# Side-chain swaps in a nanobody against a DnaA C-terminal domain-containing protein

The target is the chromosomal replication initiator DnaA C-terminal domain-containing protein from an unclassified Phenylobacterium.

Target sequence: MWRGGSSEIVRRRWGHTEARARAAWVLAADLAADAMGADMRKVVQHHTGGRGRTVDDRTAQARKLACYLGSVTADVAPERLGQASGLNRATIHKHCRWVEDQRDRPEFDALVQKLEAVLIGMCARVVLANLAELEEGEA

Starting nanobody, numbered sequentially: QVQLVESGGGLVQPGGRLRLSCAASGFTLLVNYVQWYRQSPGTERELVAAIDAGSFNTDYGDSVKGRFTISRDNAKTTVYLEMNSLKPEDTATYYCSAKRSGTTYWGRGTQVTVSS

In silico complex, binder last:
Amino acid sequence: MWRGGSSEIVRRRWGHTEARARAAWVLAADLAADAMGADMRKVVQHHTGGRGRTVDDRTAQARKLACYLGSVTADVAPERLGQASGLNRATIHKHCRWVEDQRDRPEFDALVQKLEAVLIGMCARVVLANLAELEEGEA
Amino acid sequence: QVQLVESGGGLVQPGGRLRLSCAASGFTLLVNYVQWYRQSPGTERELVAAIDAGSFNTDYGDSVKGRFTISRDNAKTTVYLEMNSLKPEDTATYYCSAKRSGTTYWGRGTQVTVSS
């Protein structure tokens, strides 16, 4: 029997394509922005090569949480998540560690658990919608 | 259907205190950034306080800092605004709001009147 049932299947499939990695990143960013009171557009902004740019604390925290949800929860490979987010691998690792450390706080851990469940559900609905379109038309 | 409901408003004397509550149906306040706003007749709606879902950050309007406290209950189903040292200028309709996927949701408001 597969580990984790349908949620594990959804997580594994999201790590396989660039398009699905981008979708997972955008969904993760939307959830994180709603949680932190950030502007989702600022969370998804690419900052390659930028210097001296300052983001507010809410956007910074939302981006860290979105990295965690995309990498850990949706199981998007570091290279794919980097392409989707515009963040380098070292930054993604640092953000995920920050979130893991914050999960020692019970109320934050509960928030993350809920966001994980929501993200997995969203990803599953996207997969099912794509299958329905494939059955109705050409890919 | 998404609905926010405020409660706890009323008439109170200057220096008094009130506790407002905001509850939601159709989504969970556990995962949402929540704000309190107020509006007096003839004025623009102004931000009073805000709290993120993780309770990392709270924000307050300058006129209420040190007097008002925003918080969540243990189950994260209700957001509170504790209002202390109330002044006549705090008289307003108080609204809670939450954002979800780019849409801002508002309650109908609860009236707070501070009068001698």

All structures and binding effects here are computed, not measured.

## Design 1: V31L, N32H, K99N, T104Q

Predicted affinity following these swaps increases sharply over the starting nanobody. In CDR1, leucine 31 keeps valine's contacts with target K114 and L115 but gives up L111, while histidine 32 rests against target D34, which asparagine only grazed. In CDR3, position 99 still just brushes D34 and position 104 stays out of steady contact. Binder S55 also gains a backbone hydrogen bond with target R105.

A snugger CDR1 is a plausible explanation, though no swap is tested alone. All four carry forward.

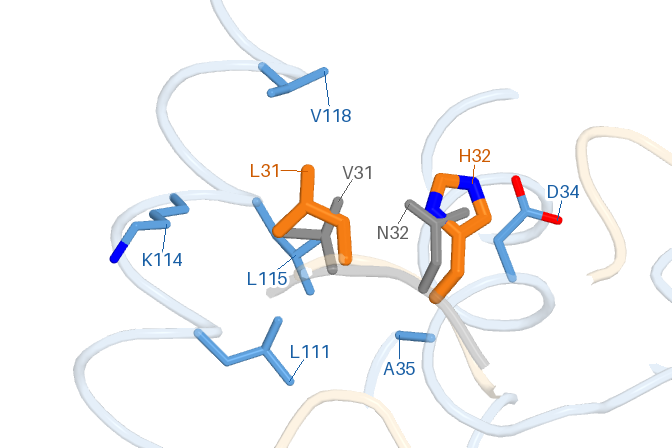
V31L and N32H near target D34, L111, K114 and L115, with old side chains in gray, new ones in orange and target residues in blue. Here and below, any dashes link polar atoms that lie close in one sampled model; the text goes by what most predictions agree on, which may be fewer bonds.

## Design 2: Y33E, D52Y, S101Y

Carrying these swaps, the binder is predicted to bind far worse than the best design so far, and has no reliable pose. Binder Y33 had lain against target M36, G37 and R58, D52 against M36, and S101 had hydrogen-bonded to D30 and D34. Glutamate removes a broad ring, while the new tyrosines may crowd sites that suit smaller residues. The set is dropped.

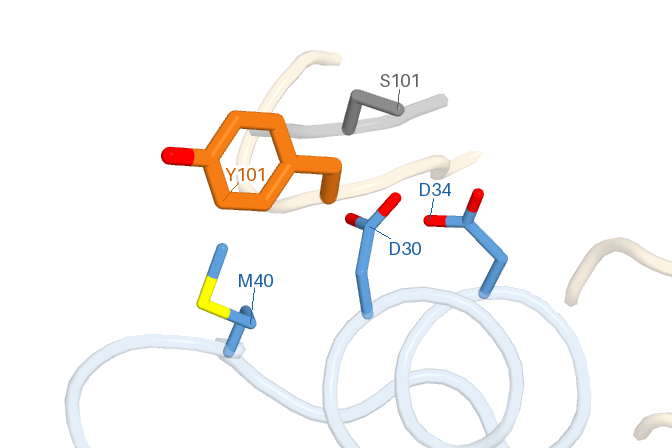
S101Y laid onto the earlier pose, near target D30, D34 and M40.

## Design 3: S55M, N99S, R100L

With these in place, the binder appears in the model to fall far short of the best design so far. No convincing complex forms. Binder S55 had a backbone hydrogen bond with target R105, and N99 and R100 only skimmed D34. Such light contacts don't explain so large a loss, although altered loop shapes might. None is kept.

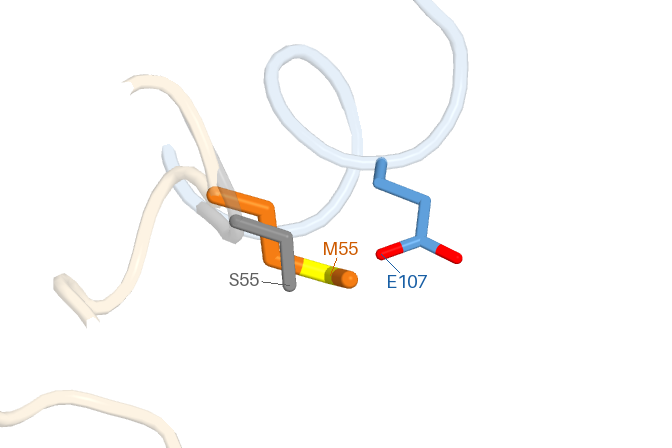
S55M shown with target E107.

## Design 4: Y33F

The binder's predicted hold after Y33F is about as tight as that of the best design so far. Phenylalanine preserves the backbone hydrogen bond with target D34 and the contacts with M36, G37 and R58. Tyrosine's hydrogen bond to R58 disappears, as does the bond between binder S55 and target R105. This suggests the hydroxyl is dispensable when the ring remains. With nothing gained, Y33 stays.

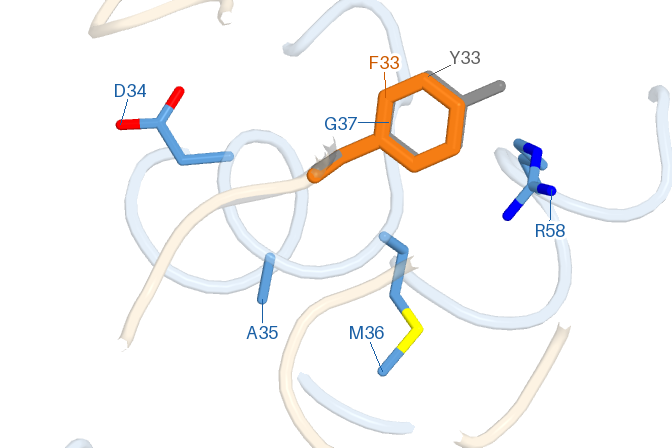
Y33F beside target D34, M36, G37 and R58.

## Design 5: D59N

Computed affinity following D59N is maintained at roughly the level of the best design so far. Aspartate in CDR2 formed a salt bridge with target R58, whereas neutral asparagine makes no lasting contact. The bridge seems to add little, perhaps because pairing the charges barely repays the cost of taking them out of water. D59 is retained.

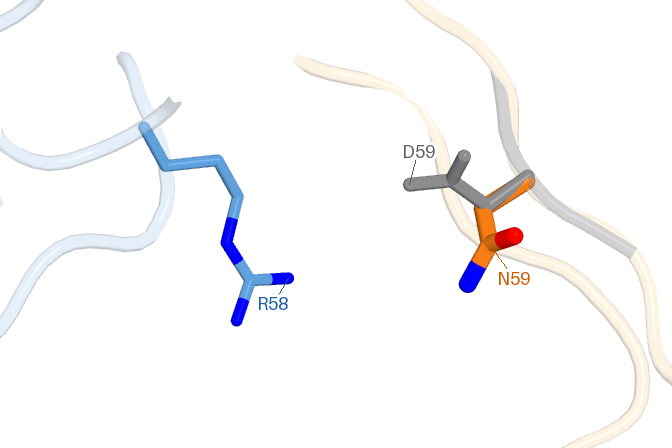
D59N with target R58.

## Design 6: H32R

Carrying H32R, the binder is severely impaired in predicted binding relative to the best design so far. Histidine sat against target D34, and with arginine the model cannot place the binder confidently. A positive charge next to an aspartate sounds attractive, but this long side chain may not fit where the compact ring does. Because it comes alone, the loss belongs to this swap. H32 stays.

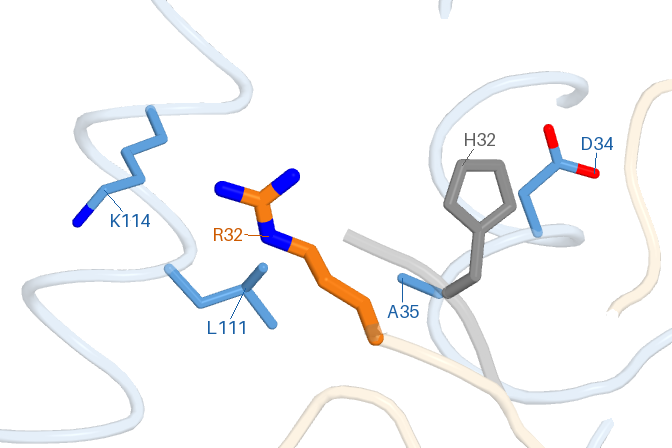
H32R laid onto the earlier pose, near target D34, A35, L111 and K114.

## Design 7: L31E, A53Y, S55Y, N57R

With these four in place, the modelled binder badly underperforms the best design so far and finds no dependable pose. Glutamate puts a charge where leucine met target K114 and L115. Tyrosine may overfill the spot where binder A53 nestled against target A35 and L111. Binder S55 and N57 had hydrogen-bonded to target R105 and Q61, respectively. Any of these swaps could be responsible, and all are discarded.

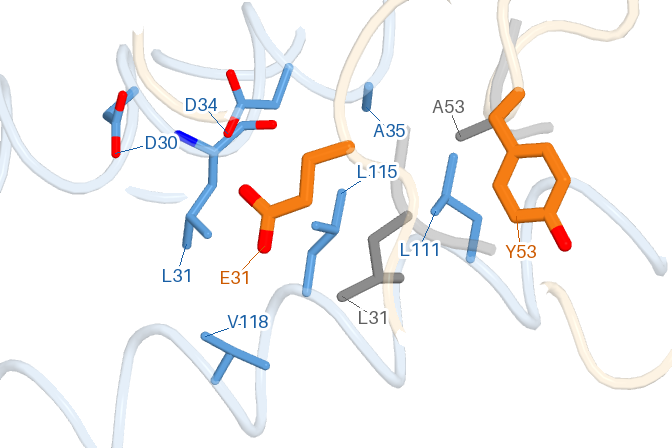
L31E and A53Y laid onto the earlier pose, near target A35, L111, L115 and V118.

## Design 8: F56A, R100G, S101T

The swaps are F56A, R100G and S101T, and the predicted hold is much looser than for the best design so far. The binder's placement becomes uncertain. Alanine strips away the ring that lay against target Q61, W98, Q102 and R105, a likely cost. However, glycine may also loosen CDR3, and threonine adds a branch where serine bonded to target D30 and D34. None goes forward.

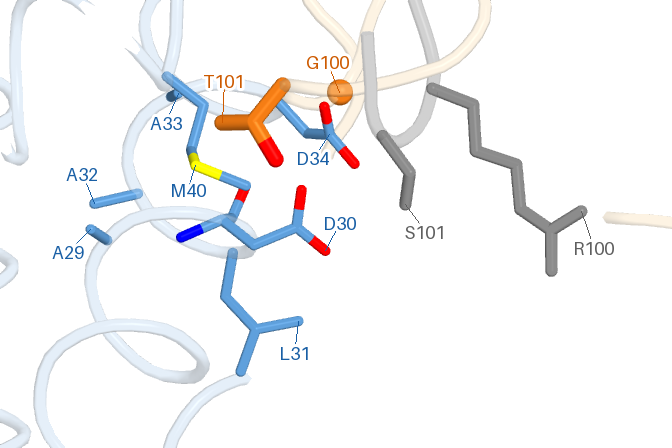
S101T and R100G laid onto the earlier pose, near target D30, D34 and M40.

## Design 9: L30S

Predicted affinity following L30S increases over the best design so far. Leucine leaned against target K114, while serine hydrogen-bonds to it. A small polar residue may be a better neighbour for the lysine's charged tip.

The gain comes even though binder Y33 loses its hydrogen bond to target R58 and binder D59 loses its salt bridge, which fits Designs 4 and 5. L30S carries forward.

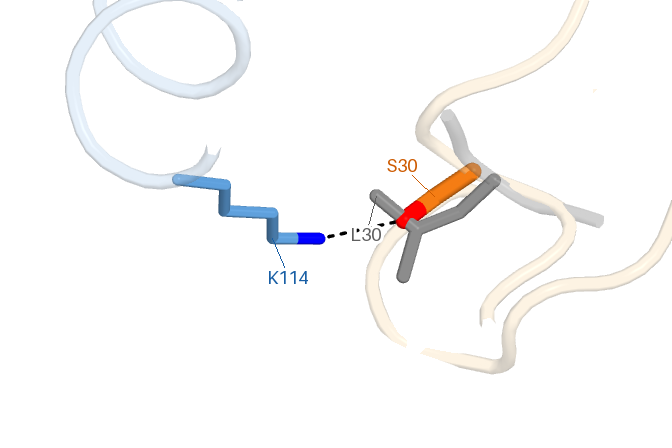
L30S beside target K114.

## Design 10: H32Y, Y33V, F56K, S101G

Carrying this set, the binder is predicted to be much weaker than the best design so far, now Design 9. No trustworthy pose emerges. Valine removes the ring over target M36, G37 and R58, and lysine replaces the one against M36, W98, Q102, R105 and F108. Tyrosine enlarges the residue next to target D34, and glycine removes the hydroxyl near D30. Losing both rings is probably costly, but the effects can't be separated. The set is dropped.

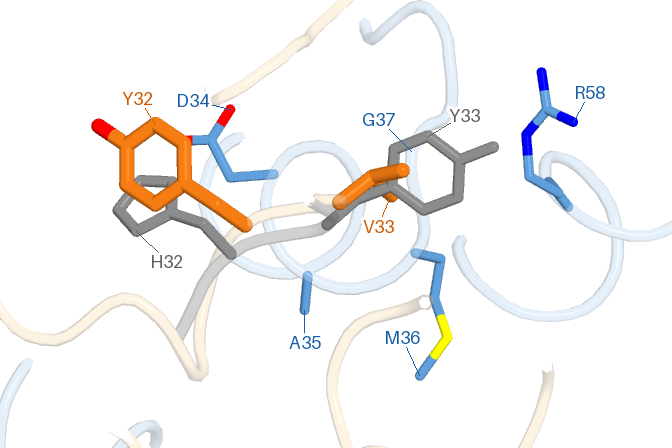
Y33V and H32Y laid onto the earlier pose, near target D34, M36, G37 and R58.

## Design 11: L31I, Y33F, G102V

With these in place, the binder is expected to trail the best design so far by a wide margin, and it lacks a credible pose. Y33F was tolerated alone in Design 4, so suspicion falls on the others or on the combination. Isoleucine branches closer to the backbone than the leucine touching target K114 and L115. Valine may restrict CDR3 where glycine just grazed target D34. None is kept.

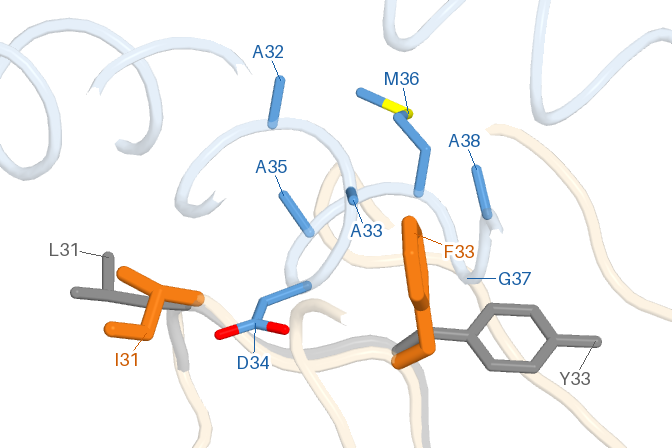
Y33F and L31I laid onto the earlier pose, near target D34, A35, M36 and G37.

## Design 12: D52G, G54K, S55A

These CDR2 swaps give a far looser predicted hold than the best design so far, with no settled binding position. Glycine removes the side chain that met target M36, and alanine replaces the serine whose backbone bonded with R105. Binder G54 lay just within reach of target R105, E107, F108 and L111, where a long, charged lysine may be hard to accommodate. The cause isn't isolated, and all three are left behind.

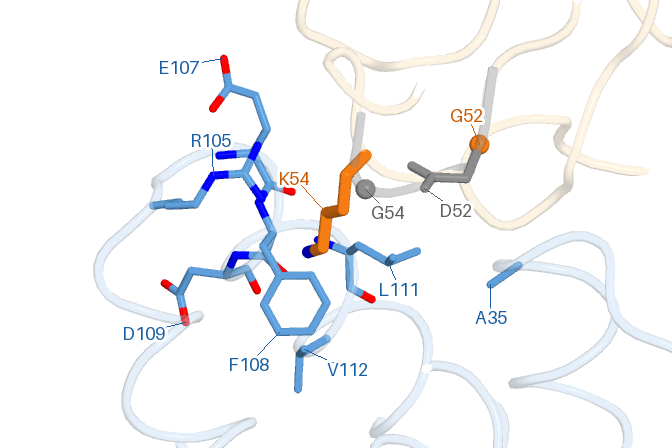
G54K and D52G laid onto the earlier pose, near target A35, R105, F108 and L111.

## Design 13: R100Q

Computed affinity following R100Q stays about level with the best design so far. Arginine and glutamine both make only glancing contact with target D34, so the positive charge here seems to contribute little despite the nearby acid. R100 remains.

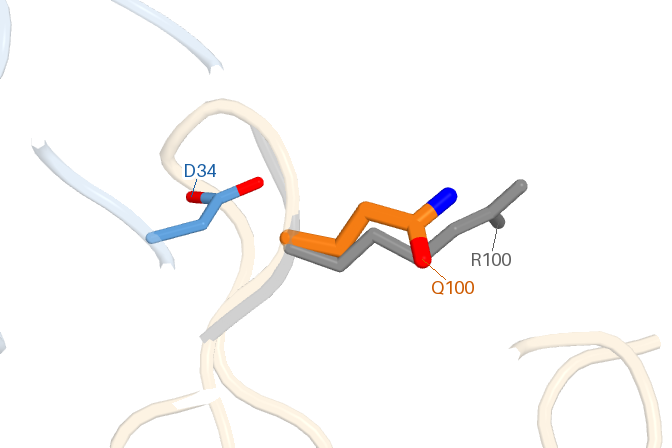
R100Q near target D34.

## Design 14: S30R, L31D, H32Y

Carrying these CDR1 swaps, the binder is greatly impaired in predicted binding compared with the best design so far, and cannot be placed reliably. Arginine replaces serine's hydrogen bond to target K114 with a like charge. Aspartate removes the hydrophobic contact with target L115, and tyrosine needs more room than histidine beside D34. Each is a plausible liability, and none carries forward.

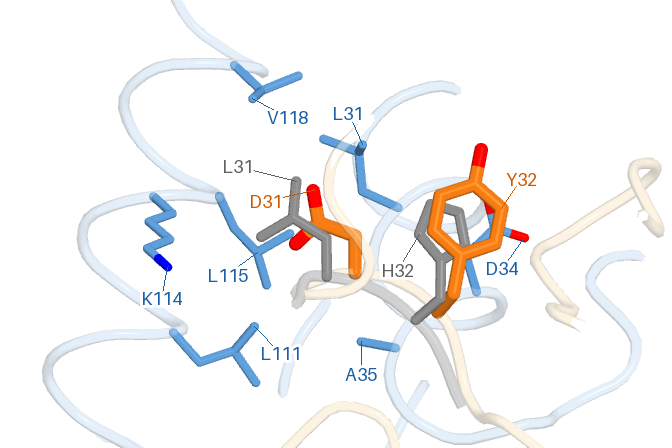
L31D and H32Y laid onto the earlier pose, near target D34, L111, K114 and L115.

## Design 15: S30G, D52N, S101P

With this trio in place, the modelled binder falls well behind the best design so far and loses its defined pose. Glycine cannot offer serine's side-chain hydrogen bond to target K114, and asparagine neutralizes the residue against M36. Proline has neither a hydroxyl nor a backbone NH, so it probably disrupts the bonds binder S101 made with target D30 and D34, though it isn't tested alone. The swaps are discarded.

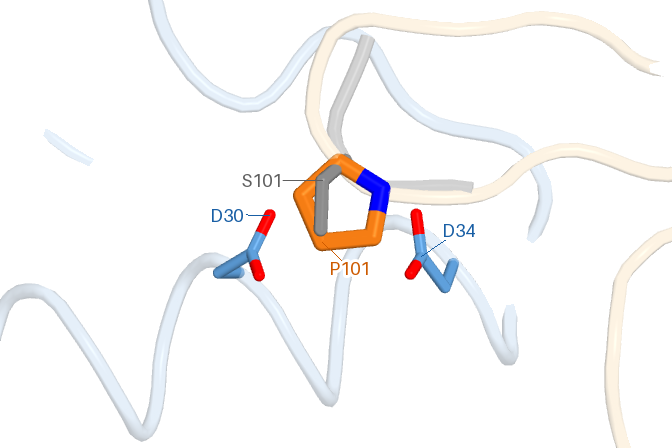
S101P laid onto the earlier pose, near target D30 and D34.

## Design 16: T28P, G54A, T58I

The swaps are T28P, G54A and T58I, and the predicted hold is tighter than for the best design so far. Alanine 54 settles against target F108, which glycine only brushed. Binder positions 28 and 58 make no steady contact before or after. Elsewhere, binder N57 now rests against target R58, the D59 salt bridge returns, and S55 loses its bond with target R105.

The new methyl may fill a small hydrophobic gap, but the other swaps could help by shaping the loops. All three are kept.

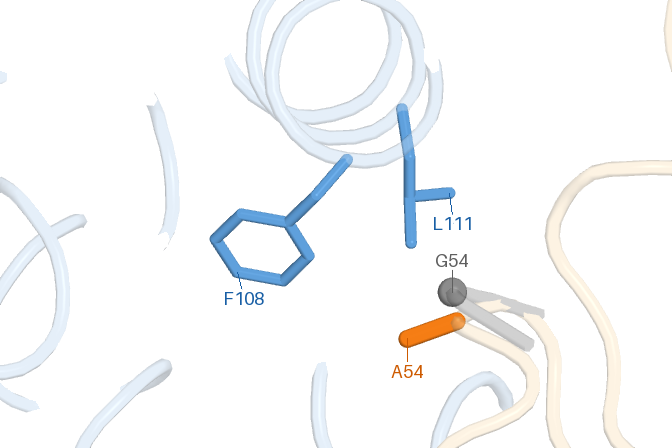
G54A beside target F108 and L111.

## What this target wants from a binder

Design 16 is the best overall, predicted to bind far better than the start and with a confidently modelled interface. It carries T28P, L30S, V31L, N32H, G54A, T58I, K99N and T104Q.

Final sequence: QVQLVESGGGLVQPGGRLRLSCAASGFPLSLHYVQWYRQSPGTERELVAAIDAASFNIDYGDSVKGRFTISRDNAKTTVYLEMNSLKPEDTATYYCSANRSGTQYWGRGTQVTVSS

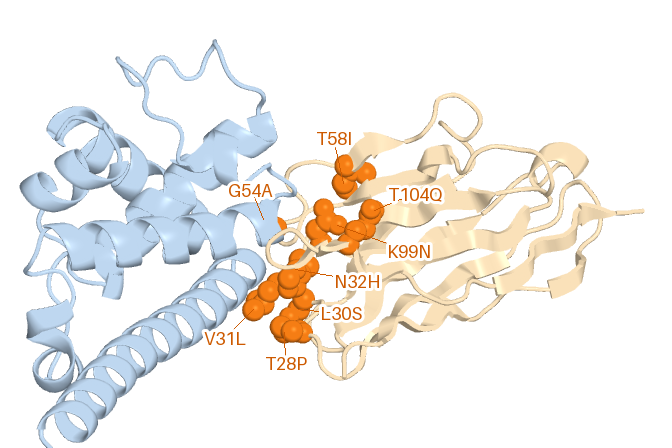
The final complex, with the target in pale blue, the binder in pale orange and side chains that differ from the start as orange spheres.

The predictions favor a binder that grips the target's D34 to G37 stretch, with backbone hydrogen bonds from binder positions 33 and 53. Around these, they favor histidine at 32, an aromatic ring at 33, aspartate at 52 against target M36, and serine at 101 bonding to target D30 and D34.

On the neighbouring helices, they favor leucine at 31 against target K114 and L115, small alanines at 53 and 54 against L111 and F108, and phenylalanine at 56 reaching W98 and F108. Asparagine at 57 bonds to target Q61. Serine beats leucine at 30, although its bond to K114 is not a steady feature of the final model. The hydroxyl at 33 and the charges at 59 and 100 each look optional.

The clearest thing to avoid is arginine at 32. The predictions also disfavor designs with acids at 31, bulky residues at 53 or 54, no ring at 33 or 56, or a replacement for S101, though those swaps appear only in combinations.